# Reading a nanobody interface through its mutations

The target is a LysR substrate-binding domain-containing protein from Enterocloster clostridioformis, and the binder is a nanobody.

Target sequence: MSLFYCFDTVSDTYYALAKKHNLKLIPIARNRPLILLASKKNPLSRKKEIPFDSITDYKFIMYENFKIDEWLKILNFKNDNNILYVFDRGGLIDAIRQSRYVTVMMKRFTDTYSEDCVEISIVDSPFGMDAYCLHHASYTMNSREKQFIRELKELFAENPAQRPI

Starting nanobody: EVQVVESGGGLVQPGGSLRLSCAASGFPDPFSEYIVGWYRQAPGNQHERVAIIIPNGKTYYPDSVKGRFTISRDNAKNTGYLQMNSLKSEDTAVYYCAAANVGKGSSWYWGQGTQVTVSS

A model of the two together, with the target as the first chain:
């Protein structure tokens, strides 16, 4: 079982793809706002928020996966000249910590991803992100796993976020 | 290899205390970024949440243990703790530690469990 995040504009595509590959998606949280993750050393860390339309002005680091072209379109990148790709999740945060590179993430229920980084709110975004639990359709969750999913849903619900209309 | 290992279980009399430890190793991210939770299961029952601590330090307990149990963590030692005081026979169960980094979409990791028996 693993956690899975996607933009809410493509959730239906992932439901269809999961069904095709005998996977189940269990919704944990929906329509969460976006944040920009930056180092505390980045001058951008002094800002509380930035407009969605400006995010492509920064140097990005992204996790390379098979959906990267979709992510570039959704985030409105015209090219990838300012994008550094990494192939492992652990390297993403370390590269941000040591540089002026930034990345886009879903806002979670805590105030920090790392003690050396800050979250900067992305405002006026036309979409958010959804969180799911992903498992094989033939997998039967035990009561520990079911309880943990309920706890995650409750933690997100205690930290609601709404995008401006 | 990513592992979570519980320890500190045993036999104790009613009114006694135990301290459980949850040692994490091989995590791809700093331990401080993880949710740590304690769950228990008695024979014939479903798993019950006993305590959760999230990265910002907030804690959550069910009424059945509130005031008697305290979850804590030592991020430098990659270890979570459950201090159990004023133990009752109803607390007899296998206790499991669980951890997950929700912000990075990690799977959660479960230990093998440690037996706690409260008996006269």
């Amino acid at each position: 079982m693993s956690l899975f995040y996607c933009f809410d504009t493509v959730s239906d595509t992932y439901y269809a793809l999961a069904k095709k590959h005998n996977l189940k998606l269990i919704p944990i949280a929906r329509n969460r706002p976006l944040i920009l993750l930056a180092s505390k050393k980045n001058p951008l860390s002094r800002k509380k928020e930035i407009p969605f339309d400006s995010i492509t002005d920064y140097k990005f680091i992204m996790y390379e996966n098979f959906k990267i072209d979709e992510w570039l379109k959704i985030l409105n990148f015209k090219n990838d000249n300012n994008i550094l790709y990494v192939f492992d999740r652990g390297g993403l945060i370390d590269a941000i910590r040591q540089s002026r590179y930034v990345t886009v993430m879903m806002k979670r229920f805590t105030d920090t991803y790392s003690e050396d980084c800050v979250e900067i709110s992305i405002v006026d975004s036309p979409f958010g992100m959804d969180a799911y639990c992903l498992h094989h359709a033939s997998y039967t969750m035990n009561s520990r796993e079911k309880q943990f999913i309920r706890e995650l849903k409750e933690l997100f619900a205690e930290n609601p976020a709404q995008r401006p209309i | 290899e990513v592992q979570v290992v519980e320890s500190g279980g045993g036999l104790v009399q009613p009114g006694g205390s135990l301290r459980l430890s949850c040692a994490a190793s091989g995590f791809p991210d700093p331990f401080s970024e993880y949710i740590v939770g304690w769950y228990r299961q008695a024979p014939g029952n479903q798993h019950e949440r006993v305590a959760i601590i999230i990265p910002n330090g907030k804690t959550y307990y069910p009424d059945s243990v509130k005031g008697r149990f305290t979850i804590s963590r030592d991020n430098a030692k990659n270890t979570g703790y459950l201090q159990m005081n004023s133990l009752k026979s109803e607390d007899t169960a296998v206790y499991y530690c669980a951890a997950a980094n929700v912000g990075k979409g990690s799977s959660w990791y479960w230990g093998q469990g440690t037996q706690v028996t409260v008996s006269s």

Numbering runs sequentially along each chain and follows no antibody scheme. All structures here, and all verdicts on whether binding rises, falls or holds, are computed rather than measured.

In the starting design, CDR1 rests against target F109 and Y113, while CDR2 reaches from that same loop to the target helix bearing E151 and L155. CDR3 meets hydrophobic target residues including F148 and L152. The framework joins in, with binder Y39 and W110 against target F148, and binder R49 forming a salt bridge to target E151.

Each step mutates the template, meaning the best binder so far, and is compared with it.

## CDR3 and the target loop

Problem 1. Determine whether predicted binding rises after G to N at position 103.

Solution. Yes, it rises sharply, and this variant becomes the template. Glycine only grazes the target, whereas asparagine hydrogen-bonds to target T110 and the T112 backbone and rests against Y113. These bonds plausibly anchor CDR3, although the binder also shifts and contacts change elsewhere.

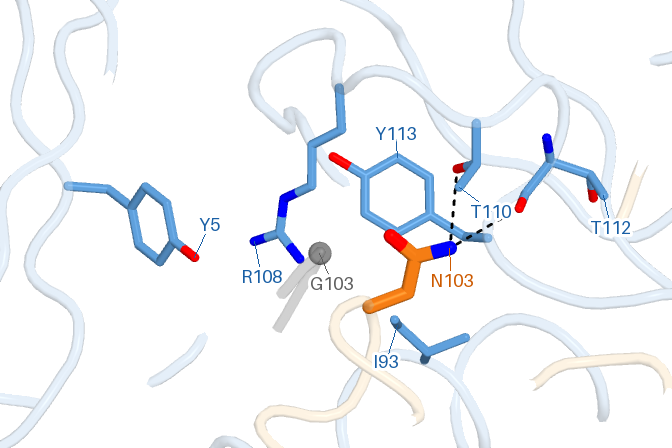
G to N at position 103, with the old residue gray, the new orange, and target residues including T110, T112 and Y113 blue. In every panel, a dashed line is a polar contact in that particular model; the text counts only contacts that most of the models share.

Problem 2. Is the version with N to F at position 103 a better binder than the template?

Solution. No, it is predicted to be far poorer, so asparagine stays. In a shifted pose, phenylalanine lies against target R108, T110 and Y113, and its backbone bonds to R108. The ring cannot replace asparagine's side-chain hydrogen bonds, which may explain the loss.

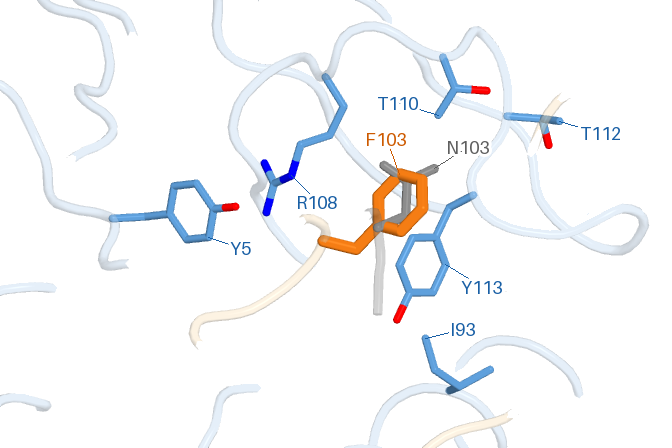
N to F at position 103, beside target R108, T110, T112 and Y113.

Problem 3. Should you worry that K to T at position 104 might wreck binding?

Solution. Some worry is fair: binding is predicted to worsen, and lysine stays. Lysine touches target I93 and forms a salt bridge with D94, despite the nearby positive R97. Short, neutral threonine meets only target R89, so the lost charge pair is a likely cause.

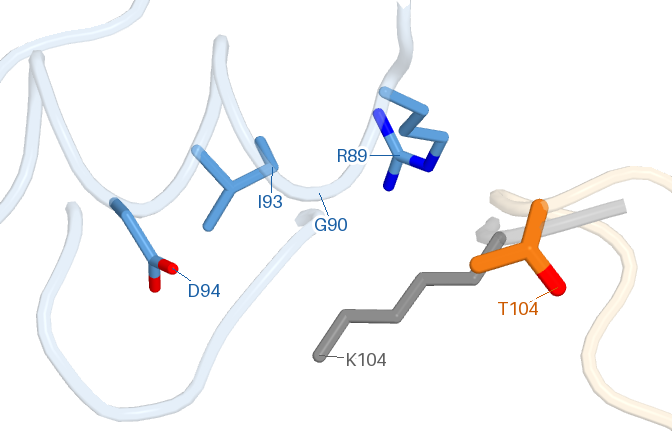
K to T at position 104, near target R89, I93 and D94.

## Along the target helix

Problem 4. Work out whether binding rises after Y to I at position 60.

Solution. No, predicted binding falls steeply, and the template stands. This CDR2 tyrosine lies across target L155 and E158 and hydrogen-bonds to N159. Isoleucine keeps only the L155 contact and the binder shifts, suggesting that hydrophobicity alone is insufficient here.

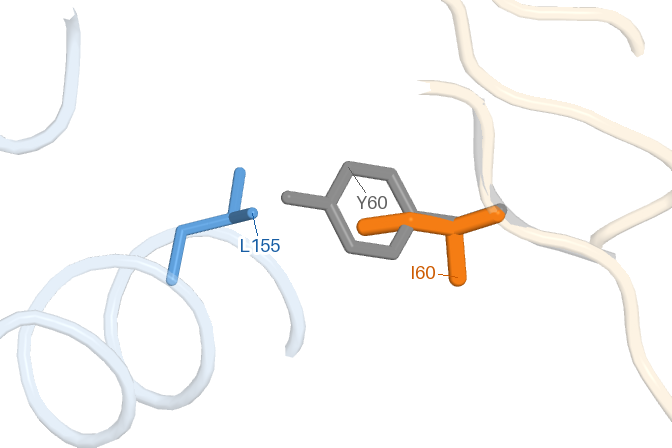
Y to I at position 60 beside target L155, with the old binder laid onto the new pose.

Problem 5. Does W to Y at position 108 make a better binder than the template?

Solution. Yes, it is predicted to bind better and becomes the template. In CDR3, tryptophan touches target F148 and E151, while tyrosine keeps only F148. The smaller ring may fit more comfortably, but the contacts alone do not explain the gain.

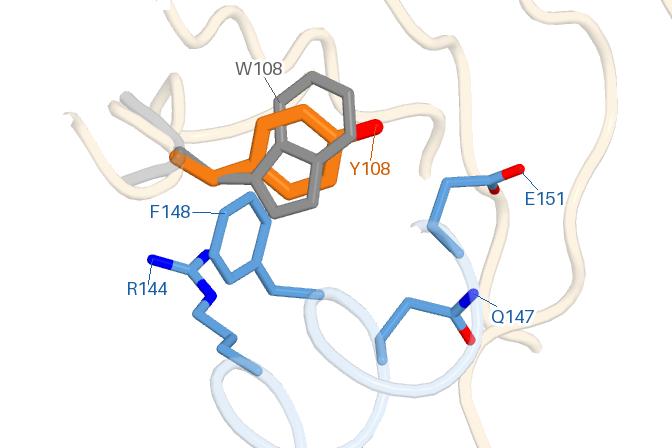
W to Y at position 108, near target R144, Q147, F148 and E151.

Problem 6. Is there reason to fear Y to N at position 60?

Solution. Yes, binding is predicted to worsen greatly, so tyrosine stays. Asparagine hydrogen-bonds to target E158 but gives up L155 and N159. A small polar group apparently cannot stand in for the broad ring.

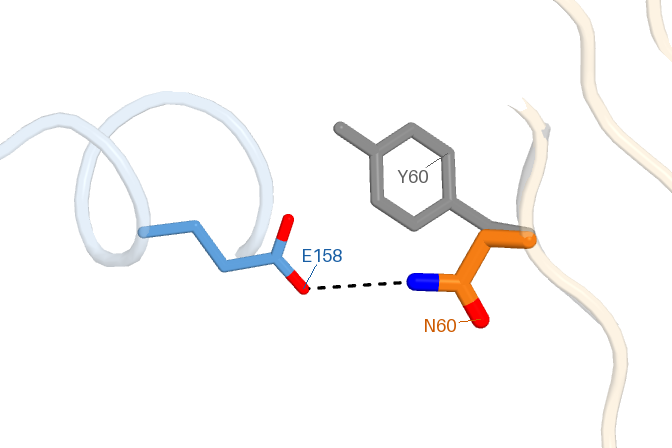
Y to N at position 60 beside target E158, with the old binder laid onto the new pose.

## CDR2 and CDR3 around the target loop

Problem 7. Determine whether binding rises after N to D at position 56 together with N to Y at position 103.

Solution. Yes, predicted binding rises, and both mutations enter the template. Binder N56 simply touches target D111. Aspartate hydrogen-bonds to target T110 and the D111 backbone and also meets T112, though it sits near D111's like charge.

Binder Y103 trades asparagine's hydrogen bonds for one to target E119, and nestles against M105, R108, T110 and Y113. Because the mutations arrive together, neither can take sole credit.

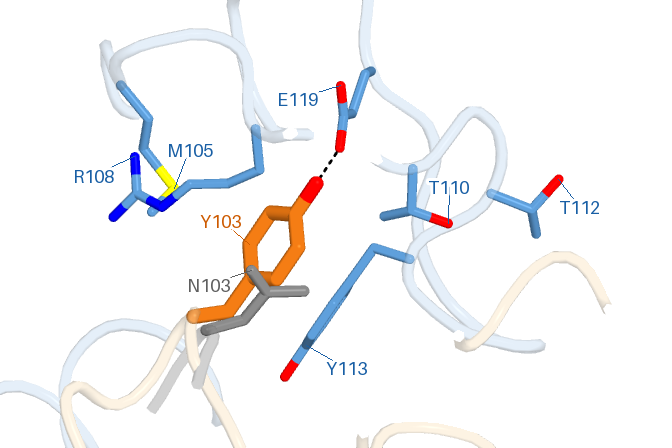
N to Y at position 103, among target M105, R108, T110, Y113 and E119.

Problem 8. Please check whether K to V at position 58 improves on the template.

Solution. No, it is predicted to be a far poorer binder and is dropped. The CDR2 lysine forms a salt bridge with target D111, which valine cannot do. That loss is a plausible cause, but the variant cannot be placed reliably on the target.

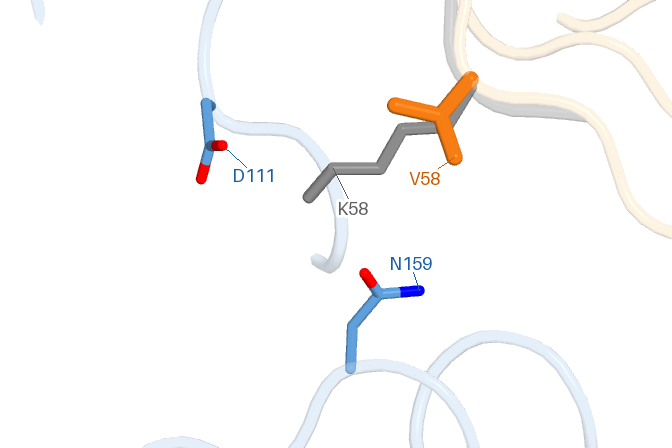
K to V at position 58 near target D111 and N159, with the variant laid onto the earlier pose.

Problem 9. Should Y to F at position 103 make you uneasy about binding?

Solution. Yes, a large loss is predicted, so tyrosine stays. Without the hydroxyl, the ring still touches target R108 and Y113 but loses M105, T110 and the bond to E119. As in step 2, this position seems to need a side chain that can hydrogen-bond.

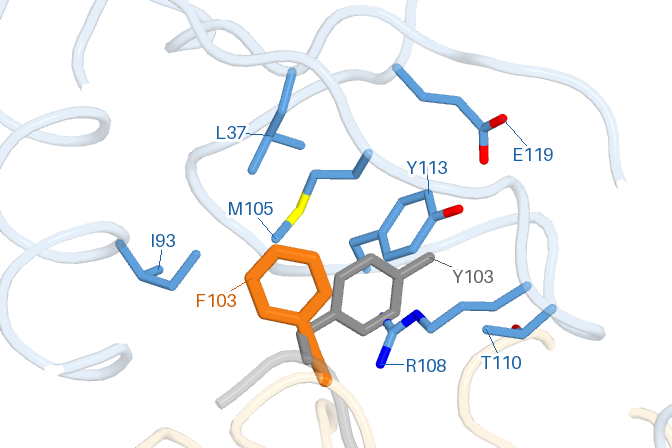
Y to F at position 103, among target M105, R108, Y113 and E119.

Problem 10. Decide whether binding rises after P to N at position 55.

Solution. No, predicted binding stays about flat, and the template keeps proline. Proline only brushes the target loop, whereas asparagine rests on target T110 and hydrogen-bonds to the Y113 backbone. Binder D56 meanwhile loses target T112, so gains and losses may cancel.

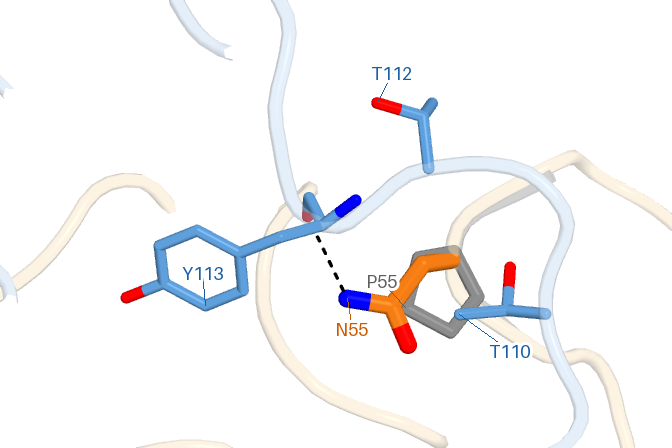
P to N at position 55, beside target T110, T112 and Y113.

## Polar side chains in CDR1 and CDR3

Problem 11. Is the version with E to M at position 33 the better binder?

Solution. No, it is predicted to be poorer, and glutamate stays. This CDR1 residue forms a salt bridge with target R97, hydrogen-bonds to Y113 and touches S114. Methionine finds no lasting partner. Those polar contacts appear to outweigh glutamate's closeness to the negative target D116.

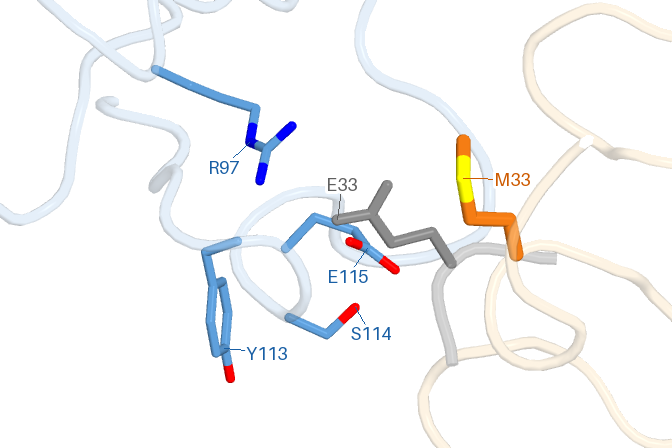
E to M at position 33, near target R97, Y113, S114 and E115.

Problem 12. Should you worry about S to D at position 107?

Solution. No, it is predicted to leave binding about the same, and the template is unchanged. Both residues lean on target F148 from CDR3, and the added charge finds no evident partner.

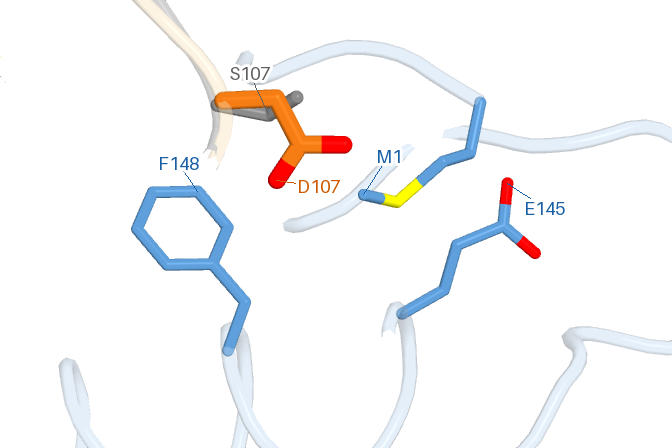
S to D at position 107, near target M1, E145 and F148.

## Side-chain size beside the target loop

Problem 13. Determine whether binding rises after P to Y at position 55.

Solution. No, predicted binding drops sharply, so proline stays. No dependable bound arrangement emerges for this variant. Since lightly touching proline and modestly sized asparagine are both tolerated, a large ring may crowd the target loop.

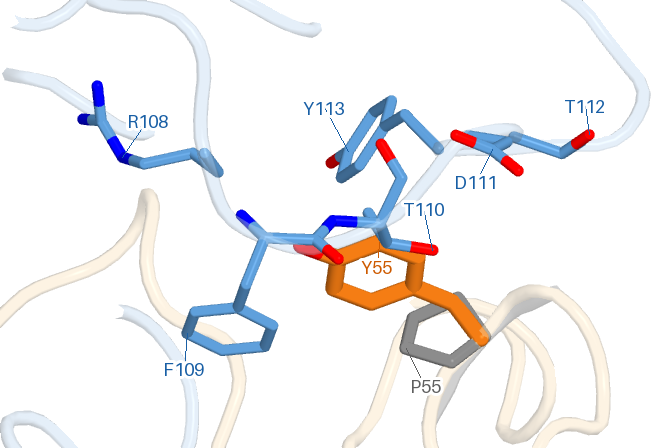
P to Y at position 55 beside target R108 through Y113, with the variant laid onto the earlier pose.

Problem 14. Does Y to G at position 103 give a better binder than the template?

Solution. No, it is predicted to be far poorer and is set aside. Its placement is uncertain, but glycine has neither a ring to lay against target R108 and Y113 nor a hydroxyl for E119. Losing both probably leaves CDR3 poorly anchored.

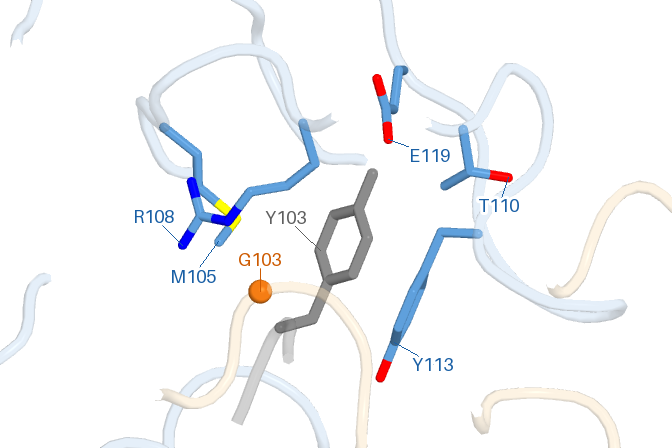
Y to G at position 103 near target M105, R108, Y113 and E119, with the variant laid onto the earlier pose.

Problem 15. Is D to G at position 56 a cause for concern?

Solution. Yes, binding is expected to worsen, and aspartate stays. Glycine has no stable hold on target T110, D111 or T112, and the binder shifts. This suggests that aspartate's contacts are useful, though it does not show how much aspartate adds over asparagine.

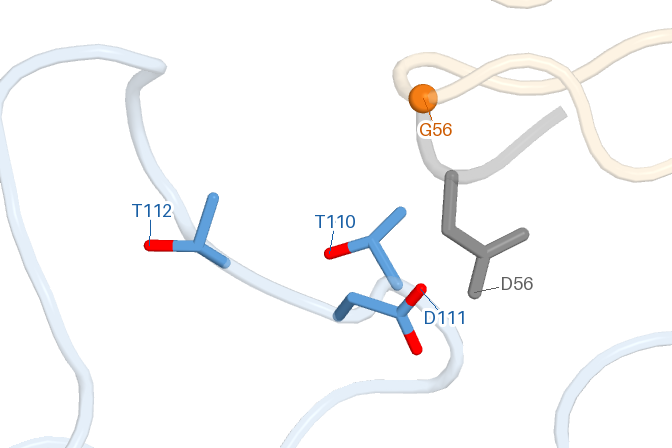
D to G at position 56, beside target T110, D111 and T112.

## The helix tip and charged contacts

Problem 16. Work out whether binding rises after D to S at position 29 together with Y to E at position 60.

Solution. No, predicted binding falls heavily, and neither mutation is kept. In the template, CDR1's D29 pairs with target R97, though it lies near the negative D94. Serine removes that charge, while glutamate at position 60 replaces the ring with an acid that could repel target E158. The variant has no trustworthy pose, and the two effects cannot be separated.

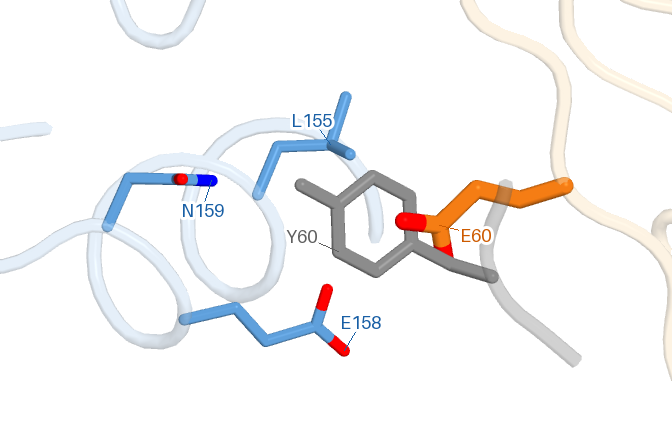
Y to E at position 60, near target L155, E158 and N159.

Problem 17. Is the version with K to A at position 58 and Y to G at position 60 a better binder?

Solution. No, it is predicted to be much poorer, so the template stands. The mutations remove both the charge that pairs with target D111 and the ring that covers L155 and E158. Either loss could matter, and how this variant would sit remains unresolved.

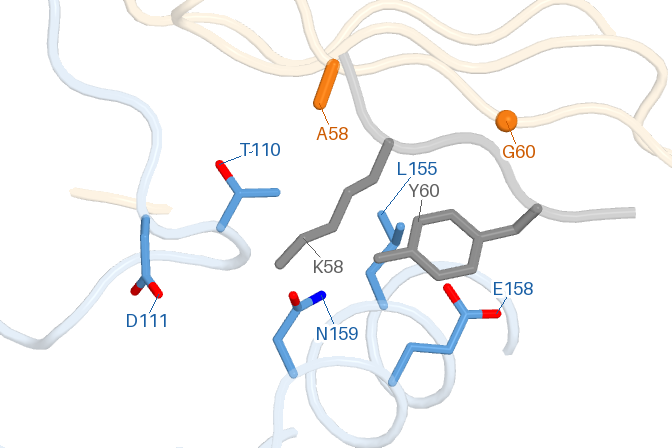
K to A at position 58 and Y to G at position 60, near target D111, L155, E158 and N159.

Problem 18. Should you fear that Y to F at position 60 might spoil binding?

Solution. No, predicted binding is about level, and the template keeps tyrosine. Phenylalanine loses the hydrogen bond to target N159 but still covers L155 and E158. Here the ring appears to matter more than the hydroxyl, whereas the same mutation at position 103 is costly.

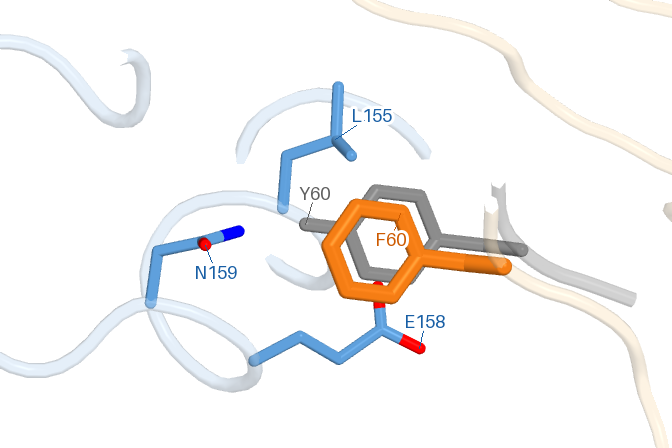
Y to F at position 60, beside target L155, E158 and N159.

## The whole interface

The best design in the series is the template from step 7, which is predicted to bind far better than the start and has a confidently modelled interface. Relative to the start, it carries N to D at position 56, G to Y at position 103 and W to Y at position 108.

Final nanobody: EVQVVESGGGLVQPGGSLRLSCAASGFPDPFSEYIVGWYRQAPGNQHERVAIIIPDGKTYYPDSVKGRFTISRDNAKNTGYLQMNSLKSEDTAVYYCAAANVYKGSSYYWGQGTQVTVSS

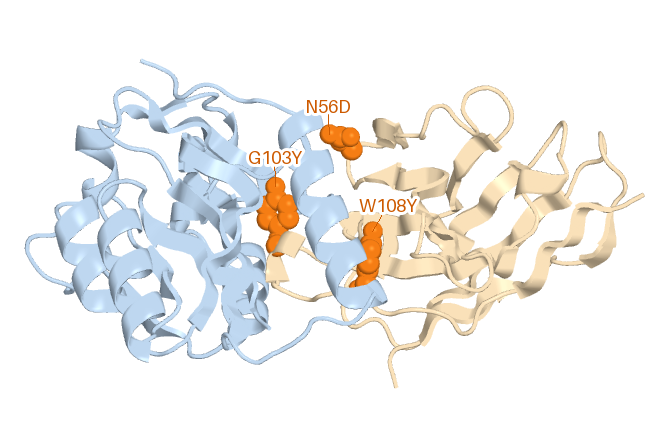
The whole final complex, with the target pale blue, the binder pale orange and side chains that differ from the start as orange spheres.

Around the target loop, the predictions favor side chains that can hydrogen-bond. The preferred combination is tyrosine at binder position 103, reaching target E119, with aspartate at position 56, holding target T110 and the D111 backbone. Along the helix they favor aromatic rings: tyrosine or phenylalanine at binder position 60 over target L155 and E158, and tyrosine in preference to tryptophan at position 108 against target F148.

They also favor keeping binder E33, K58 and K104, which pair with target R97, D111 and D94 respectively. Binder position 55 accepts proline or asparagine, and position 107 serine or aspartate. The changes to avoid, by these predictions, are phenylalanine or glycine at 103, glycine at 56, a bulky ring at 55, a nonaromatic residue at 60, and neutral replacements at 33, 58 or 104.